Reshaping a nanobody against an IS30-like helix-turn-helix protein

The target is a transposase IS30-like HTH domain-containing protein from a marine sediment metagenome, possibly just one domain of it. The site combines helices and loops, with aromatic side chains set among charged ones.

Target sequence: MCHKEKNFLEMKVIIKSEIDEENVNEYINRYLKSRYLKKEDLKRREHTKQKEDLIQQLKKRSNLSKRKIAILIGVNRETVRKASKEPSP

Starting nanobody, 122 residues: QVQLQESGGGSVQPGGSLTLSCAASGYDPFPDYTGWFRQAPGKENEGVAAIRRRDGSTTYADSVKGRFTISRDNAKDTVYLRMNSLKPEDTAIYYCASFIVFRSGRIIVAYWGQGTQVTVSS

Structure prediction before any mutation:
């Protein structure tokens, strides 16, 4: 028997612009999966753009501190502080 | 980065029909749903319908089931909302959105359209 996905529109989903501590790991994992990356790939120099984009998204869309973002991504706090919004391609 | 452009809004009498379109330009593989949200004056934003990129599965709010149909034309990168049997309570600004749904059911919207007005009144 196949279980169908729940109807998220019927679960009184609260539309939020913020990522928080409850969902941030899922967000990071889904972001990475969509780009065919694993978390360890963020250490590699060829993926610096994806790392910076993810930091910028967390700064824009979350209530997390720069310190928490740095821990989650595996960079120093200064790298998070310096990150700016990436221009549209 | 993705831009979403809605069209097809307008005024209709109760019982009427409208079809909204949401054309996407640009590419971002991250969001896995495209759908419609609406906001009536003085009310909270609510989900209406969504379609999943990966498999085309559809989801509807209870208030619109049986009356609204969401569909996608991949060749045109366009999602449609066909609205039948419209009621005054369907009056709202309708927003196209590209978004992520967490396992908990929470939604994070990556891209919003500008919105299109739908008014249902005699």
């Amino acid at each position: 028997m196949c279980h169908k996905e729940k109807n998220f529109l019927e679960m009184k989903v609260i539309i939020k612009s913020e990522i928080d501590e409850e969902n941030v790991n899922e967000y990071i994992n889904r972001y990475l999966k969509s780009r065919y990356l694993k978390k360890e790939d963020l250490k590699r120099r060829e993926h610096t753009k994806q790392k910076e984009d993810l930091i910028q998204q967390l700064k824009k869309r979350s209530n997390l501190s720069k310190r928490k973002i740095a821990i989650l991504i595996g960079v120093n706090r200064e790298t998070v502080r310096k990150a700016s919004k990436e221009p549209s391609p | 980065q993705v831009q979403l452009q809605e069209s097809g809004g307008g005024s209709v009498q109760p019982g009427g029909s409208l079809t909204l379109s949401c054309a996407a330009s640009g590419y971002d593989p991250f969001p896995d749903y495209t759908g419609w949200f609406r906001q009536a004056p003085g009310k909270e934003n609510e989900g209406v319908a969504a379609i999943r990129r990966r498999d085309g599965s559809t989801t509807y709010a209870d208030s619109v089931k049986g009356r609204f149909t969401i569909s996608r034309d991949n060749a045109k990168d366009t999602v449609y909302l066909r609205m039948n049997s419209l009621k005054p309570e369907d009056t709202a600004i309708y927003y196209c959105a590209s978004f992520i749904v967490f396992r908990s059911g929470r939604i994070i919207v990556a891209y919003w359209g500008q919105g299109t007005q739908v008014t249902v009144s005699s």

Numbering is sequential along each chain and follows no antibody scheme. All structures and binding outcomes here are computed predictions, not measurements.

At the start, the binder's CDR1 and part of CDR3 lie along the target helix running through Glu26 to Arg35, and all three CDRs gather around target Phe8. Each mutant is made from the baseline, the best design so far, and compared with it.

The first mutant changes aspartate 32 to tyrosine in CDR1 and arginine 52 to histidine in CDR2. The original residues form salt bridges with target Arg30 and Glu5, respectively. The predicted verdict is a severely impaired binder, and both replacements are dropped. No reliable pose emerges. Losing two charge pairs is a plausible cause, though their shares cannot be separated.

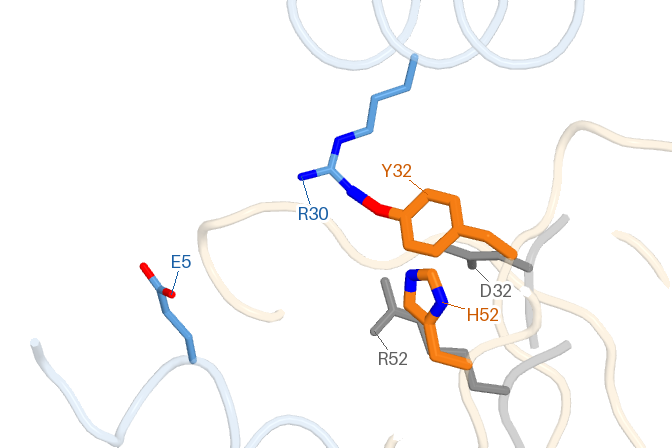
Aspartate 32 to tyrosine and arginine 52 to histidine, with old side chains gray, new ones orange, and target Glu5 and Arg30 blue. Only one of the repeated predictions is pictured each time, with dashes for its possible hydrogen bonds; the discussion ignores those that don't recur across predictions.

Next come threonine 59 to leucine in CDR2 and phenylalanine 102 to lysine in CDR3. The threonine rests against target Asn7, Phe8 and Leu9, and the phenylalanine against Asn23, Glu26 and Tyr27. Swap these in and the nanobody is predicted to bind far more weakly, so the baseline stands. The mutant cannot be placed with confidence. Trading a packed ring for a charge may be costly, but the larger leucine could also be responsible.

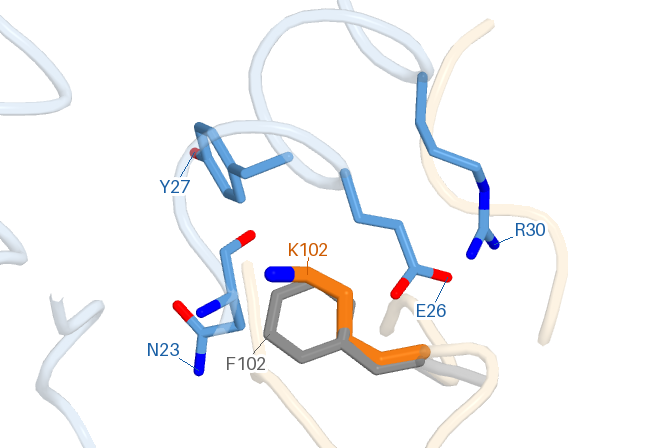
Phenylalanine 102 to lysine, laid onto the baseline pose beside target Asn23, Glu26, Tyr27 and Arg30.

Phenylalanine 30 to tyrosine adds a hydroxyl to a CDR1 ring nestled among target Tyr27, Arg30, Tyr31 and Ser34. Once it is introduced, the modelled interaction weakens sharply, and the replacement is discarded. There is no dependable structure to inspect, but the spot probably lacks either room or a hydrogen-bond partner for the hydroxyl.

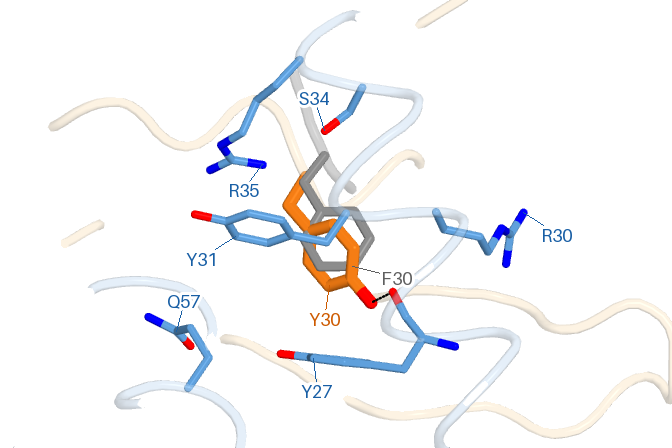
Phenylalanine 30 to tyrosine among target Tyr27, Arg30, Tyr31 and Ser34.

In CDR3, valine 101 to aspartate is paired with arginine 103 to tyrosine. The valine touches target Phe8 and has a backbone hydrogen bond to Arg30, while the arginine lies against target Glu26 and has a backbone hydrogen bond to it. Against the baseline, the pair is predicted to be far worse and is not kept. No convincing complex results. Burying a carboxylate beside an aromatic ring would be expensive, and removing a positive charge near a glutamate might add to the cost.

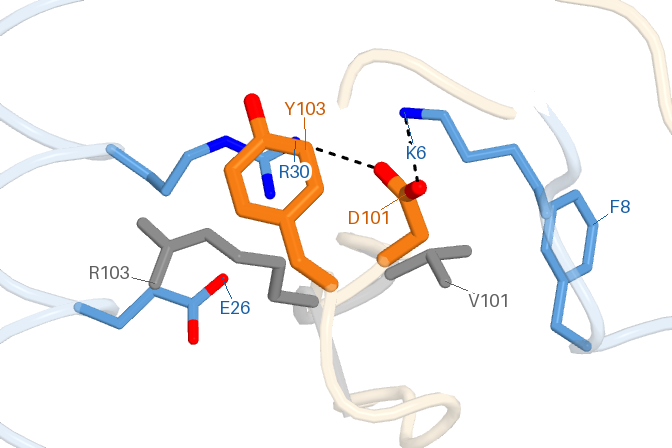
Valine 101 to aspartate and arginine 103 to tyrosine, with target Lys6, Phe8, Glu26 and Arg30.

The next mutant combines phenylalanine 30 to leucine in CDR1 with isoleucine 108 to leucine in CDR3. The phenylalanine sits on the target helix as before, and the isoleucine touches target Glu18. The model suggests higher affinity, and this becomes the baseline. Binder Leu30 keeps target Tyr27, Arg30 and Tyr31 but gives up Ser34, while binder Leu108 now meets Ile19 and Tyr27. Elsewhere, binder Ile100 reaches target Tyr27, and binder Trp112 reaches Ile15. Moving the branch point at 108 seems to give it more suitable, hydrophobic partners, although neither replacement can be credited alone.

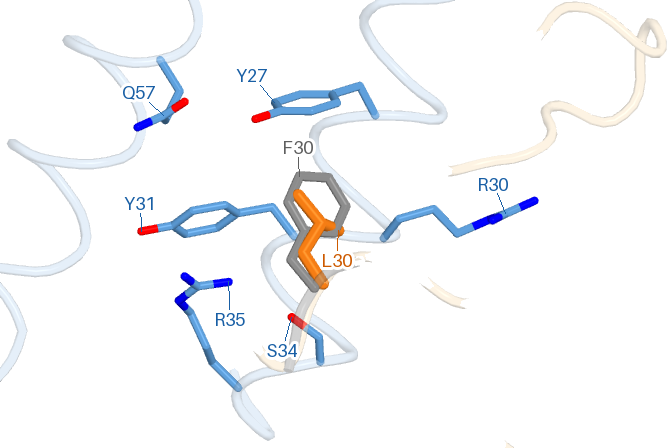
Phenylalanine 30 to leucine among target Tyr27, Arg30, Tyr31 and Ser34.

Alanine 110 to leucine enlarges a CDR3 residue whose only contact is a backbone hydrogen bond to target Arg61. Predicted affinity goes up, and Leu110 joins Leu30 and Leu108 in the baseline. The hydrogen bond survives and the leucine now also lies against Arg61, though binder Ile100 loses target Tyr27. Arginine has a hydrocarbon stem beneath its charged tip, and covering it may explain the gain.

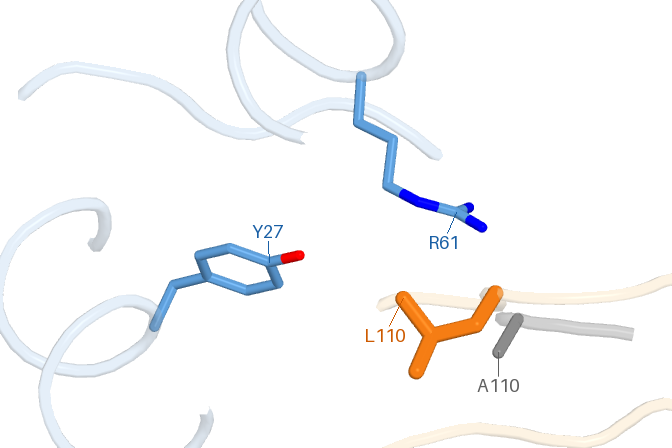
Alanine 110 to leucine, with target Tyr27 and Arg61.

Phenylalanine 102 to arginine revisits the CDR3 ring that covers target Asn23, Glu26 and Tyr27. The computed verdict is a much poorer binder, so the phenylalanine stays. No trustworthy pose is found. Any attraction to target Glu26 apparently fails to pay for putting a charge where a nonpolar group sat, perhaps because target Arg30 is also nearby. The earlier lysine mutant fits this reading.

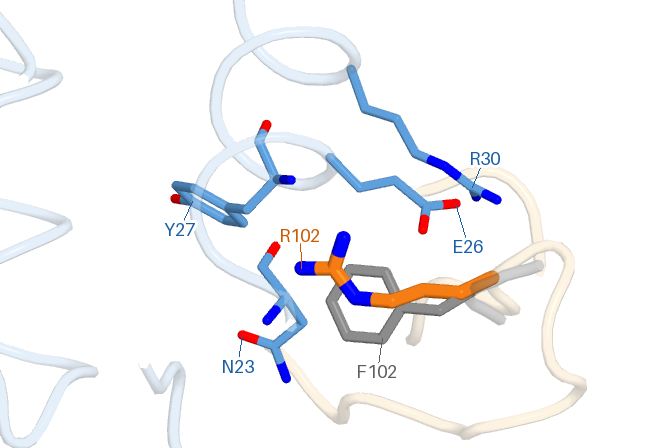
Phenylalanine 102 to arginine, laid onto the baseline pose beside target Asn23, Glu26, Tyr27 and Arg30.

Also in CDR3, arginine 106 to asparagine comes with leucine 108 to arginine. Binder Arg106 only grazes target Glu22, whereas the leucine rests on Ile19 and Tyr27. With these swapped in, expected binding ends up far weaker, and neither is retained. The binding geometry is unresolved. A charge forced onto the hydrophobic patch is the likelier culprit, but the asparagine is not tested separately.

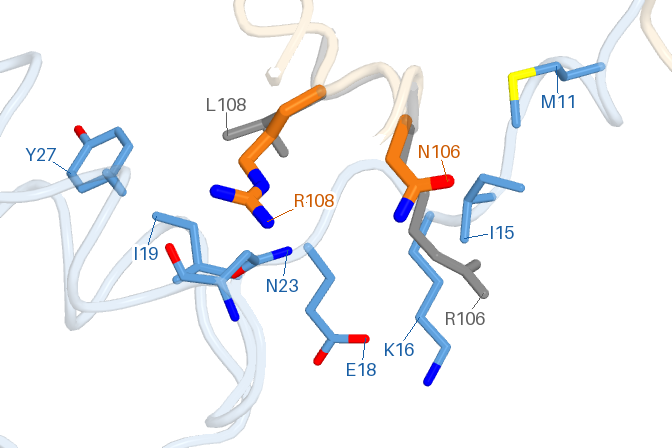
Arginine 106 to asparagine and leucine 108 to arginine, laid onto the baseline pose near target Lys16, Glu18, Ile19 and Tyr27.

Aspartate 28 to valine in CDR1 is tried with leucine 110 to tyrosine in CDR3. The aspartate forms a salt bridge with target Arg35, and the leucine lies against Arg61. Once both are in, the predicted interaction weakens, leaving the baseline unchanged. Binder Tyr110 touches target Arg61 and Tyr27 and hydrogen-bonds to the latter, but the backbone bond to Arg61 is gone. Binder Val28 finds no lasting partner, binder Pro29 leaves target Ser34, and binder Ile100 regains Tyr27. The lost polar links may outweigh the new contacts.

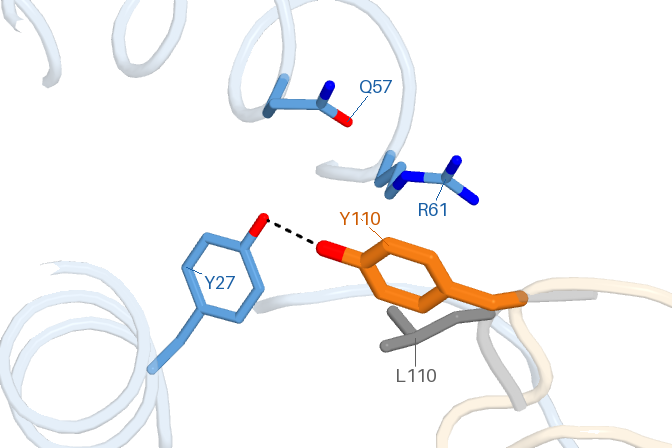
Leucine 110 to tyrosine, with target Tyr27, Gln57 and Arg61.

Tyrosine 33 to methionine alters a CDR1 residue that leans on target Phe8. Compared with the baseline, the mutant is computed to be about equivalent and is not adopted. Methionine touches the same ring, suggesting that nonpolar bulk serves here whether or not it is aromatic.

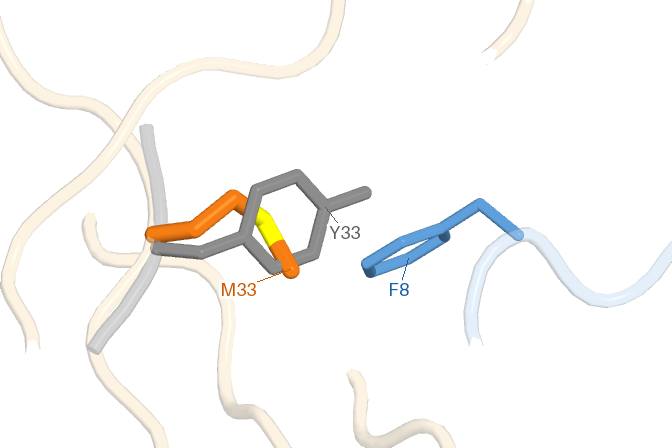
Tyrosine 33 to methionine beside target Phe8.

Back in CDR3, phenylalanine 102 to leucine accompanies arginine 103 to lysine. The ring spans target Asn23, Glu26 and Tyr27, and the arginine holds Glu26. The model leaves affinity roughly where it was, so the baseline holds. Binder Leu102 touches only Glu26, and the lysine preserves the arginine's contacts. Binder Ile107 and Val109 gain backbone-to-backbone hydrogen bonds with target Lys16, whose positive charge now lies close to that of binder Arg106. Position 102 thus seems to tolerate a smaller nonpolar residue, although the new bonds could be masking a loss.

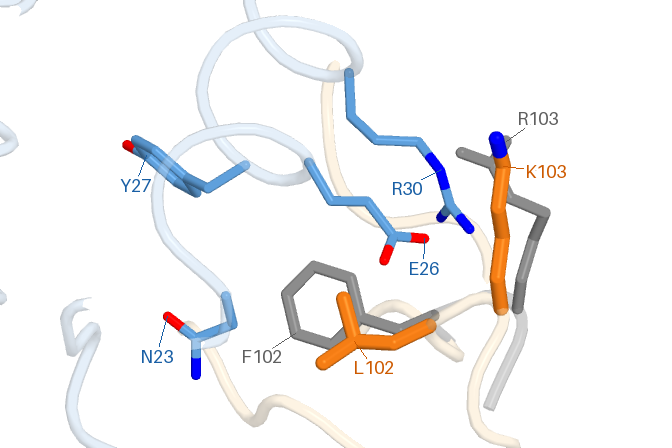
Phenylalanine 102 to leucine and arginine 103 to lysine, with target Asn23, Glu26, Tyr27 and Arg30.

Another pairing is aspartate 32 to glutamate in CDR1 and glycine 105 to leucine in CDR3. The aspartate bridges to target Arg30, and the glycine just brushes Phe8 and Met11. Predicted affinity is essentially flat, and neither is carried forward. The glutamate keeps the salt bridge and adds packing against Arg30, while the leucine reaches target Lys6, Phe8 and Met11. The contacts do not explain why this extra packing brings no benefit.

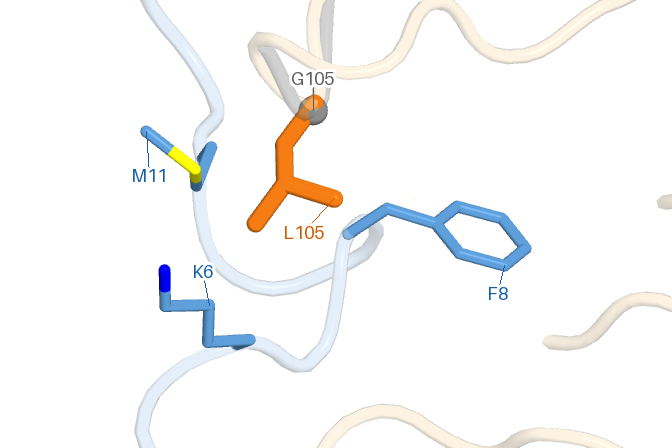
Glycine 105 to leucine, with target Lys6, Phe8 and Met11.

Valine 109 to glycine removes a CDR3 side chain from a residue in only marginal contact with target Arg61. The prediction is a badly impaired binder, and the valine is kept. The glycine skims target Ile14, Ile15, Ser17 and Arg61, but the larger changes are elsewhere. Binder Leu30 loses target Tyr27 and Arg30, binder Pro29 shifts from Ser34 to Tyr27, binder Ile100 meets Arg30, and binder Asp28 nears the like-charged target Asp53. The valine may brace CDR3, so that a flexible glycine disturbs how the whole nanobody sits.

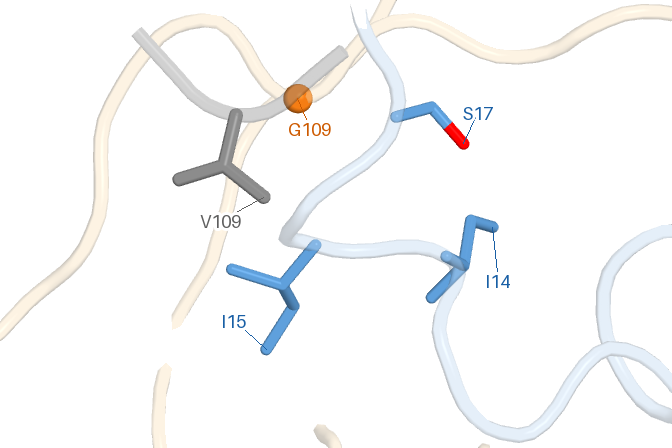
Valine 109 to glycine, with target Ile14, Ile15 and Ser17.

Alanine 50 to isoleucine adds bulk in CDR2, where the alanine touches target Phe8. Swap it in and the nanobody is expected to bind much like the baseline, which stays as it is. The isoleucine makes no consistent target contact, and binder Tyr33 also loses Phe8. Those two contacts may be dispensable because other binder residues still surround the ring.

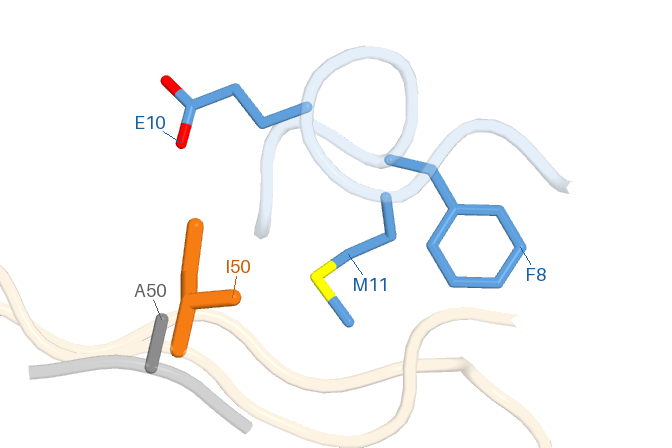
Alanine 50 to isoleucine, with target Phe8, Glu10 and Met11.

Leucine 108 to valine shortens the CDR3 side chain lying across target Ile19 and Tyr27. With this replacement the modelled interaction weakens, so leucine remains. Valine still touches Ile19 but no longer Tyr27. The original isoleucine also missed that tyrosine, which suggests that leucine's shape reaches it where beta-branched residues do not.

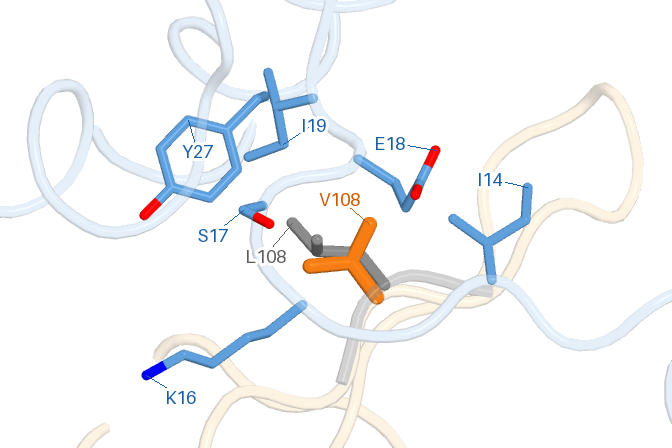
Leucine 108 to valine, with target Glu18, Ile19, Tyr27 and their neighbours.

Proline 29 to tryptophan in CDR1 is combined with leucine 108 to tryptophan in CDR3. The proline rests on target Ser34 and Arg35, and the leucine on Ile19 and Tyr27. Relative to the baseline, predicted binding is far worse, and both are rejected. No credible pose is obtained. Either indole could be too large for its place, and losing the proline may also loosen CDR1.

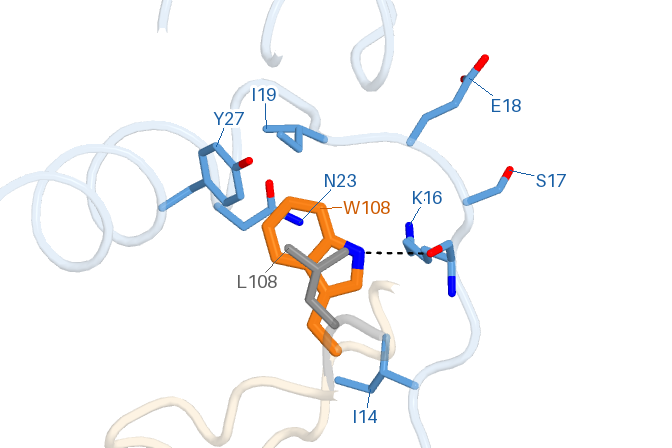
Leucine 108 to tryptophan, with target Glu18, Ile19, Asn23, Tyr27 and their neighbours.

Valine 109 to threonine exchanges a methyl for a hydroxyl in the CDR3 residue that scarcely reaches target Arg61. The model suggests lower affinity, and the baseline is retained. Threonine makes the same faint contact, so the interface offers no direct explanation. Together with the glycine mutant, this hints that the loop benefits from both the shape and the nonpolar character of valine.

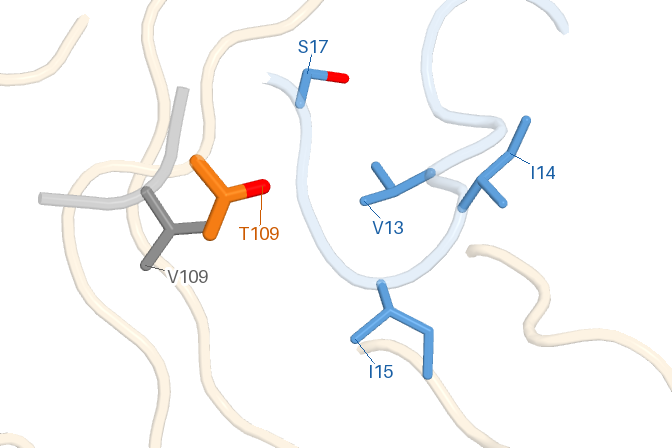
Valine 109 to threonine, with target Val13, Ile14, Ile15 and Ser17.

The best design overall carries phenylalanine 30 to leucine, isoleucine 108 to leucine and alanine 110 to leucine. It is predicted to bind far better than the starting nanobody, with moderate confidence in the modelled interface.

Final sequence: QVQLQESGGGSVQPGGSLTLSCAASGYDPLPDYTGWFRQAPGKENEGVAAIRRRDGSTTYADSVKGRFTISRDNAKDTVYLRMNSLKPEDTAIYYCASFIVFRSGRILVLYWGQGTQVTVSS

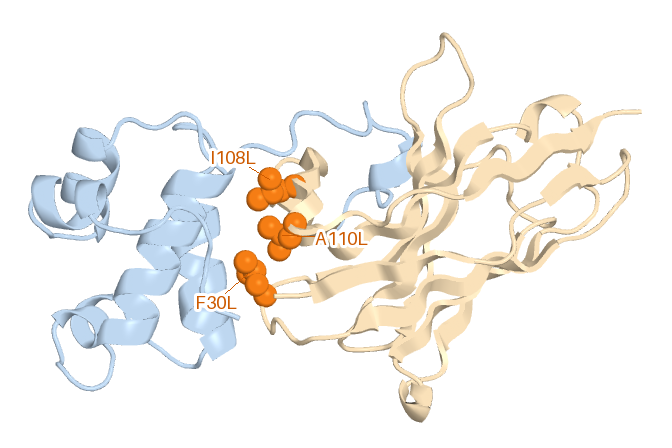
The final complex, with the target pale blue, the binder pale orange and the side chains that differ from the start as orange spheres.

For this target, the predictions favor medium-sized nonpolar side chains at three binder positions: Leu30 against target Tyr27 and Arg30, Leu108 across Ile19 and Tyr27, and Leu110 against Arg61. They also favor a nonpolar residue at binder position 102, and valine at 109, probably as support for the loop. Target Phe8 stays enclosed by binder Tyr33, Ala50, Thr59, Phe99, Val101 and Ile107, and extra bulk at 50 or 105 shows no predicted benefit. The favored design keeps acidic residues at 28 and 32 opposite target Arg35 and Arg30, along with backbone hydrogen bonds from 101, 103 and 110 to target Arg30, Glu26 and Arg61.

In the binder, the predictions argue against tyrosine at 30, positive charge at 102, a shorter side chain at 108, and glycine or threonine at 109. Charge at 101 or 108, tryptophan at 29 or 108, and removal of the CDR1 salt bridges also look unfavorable, though that evidence comes only from paired replacements.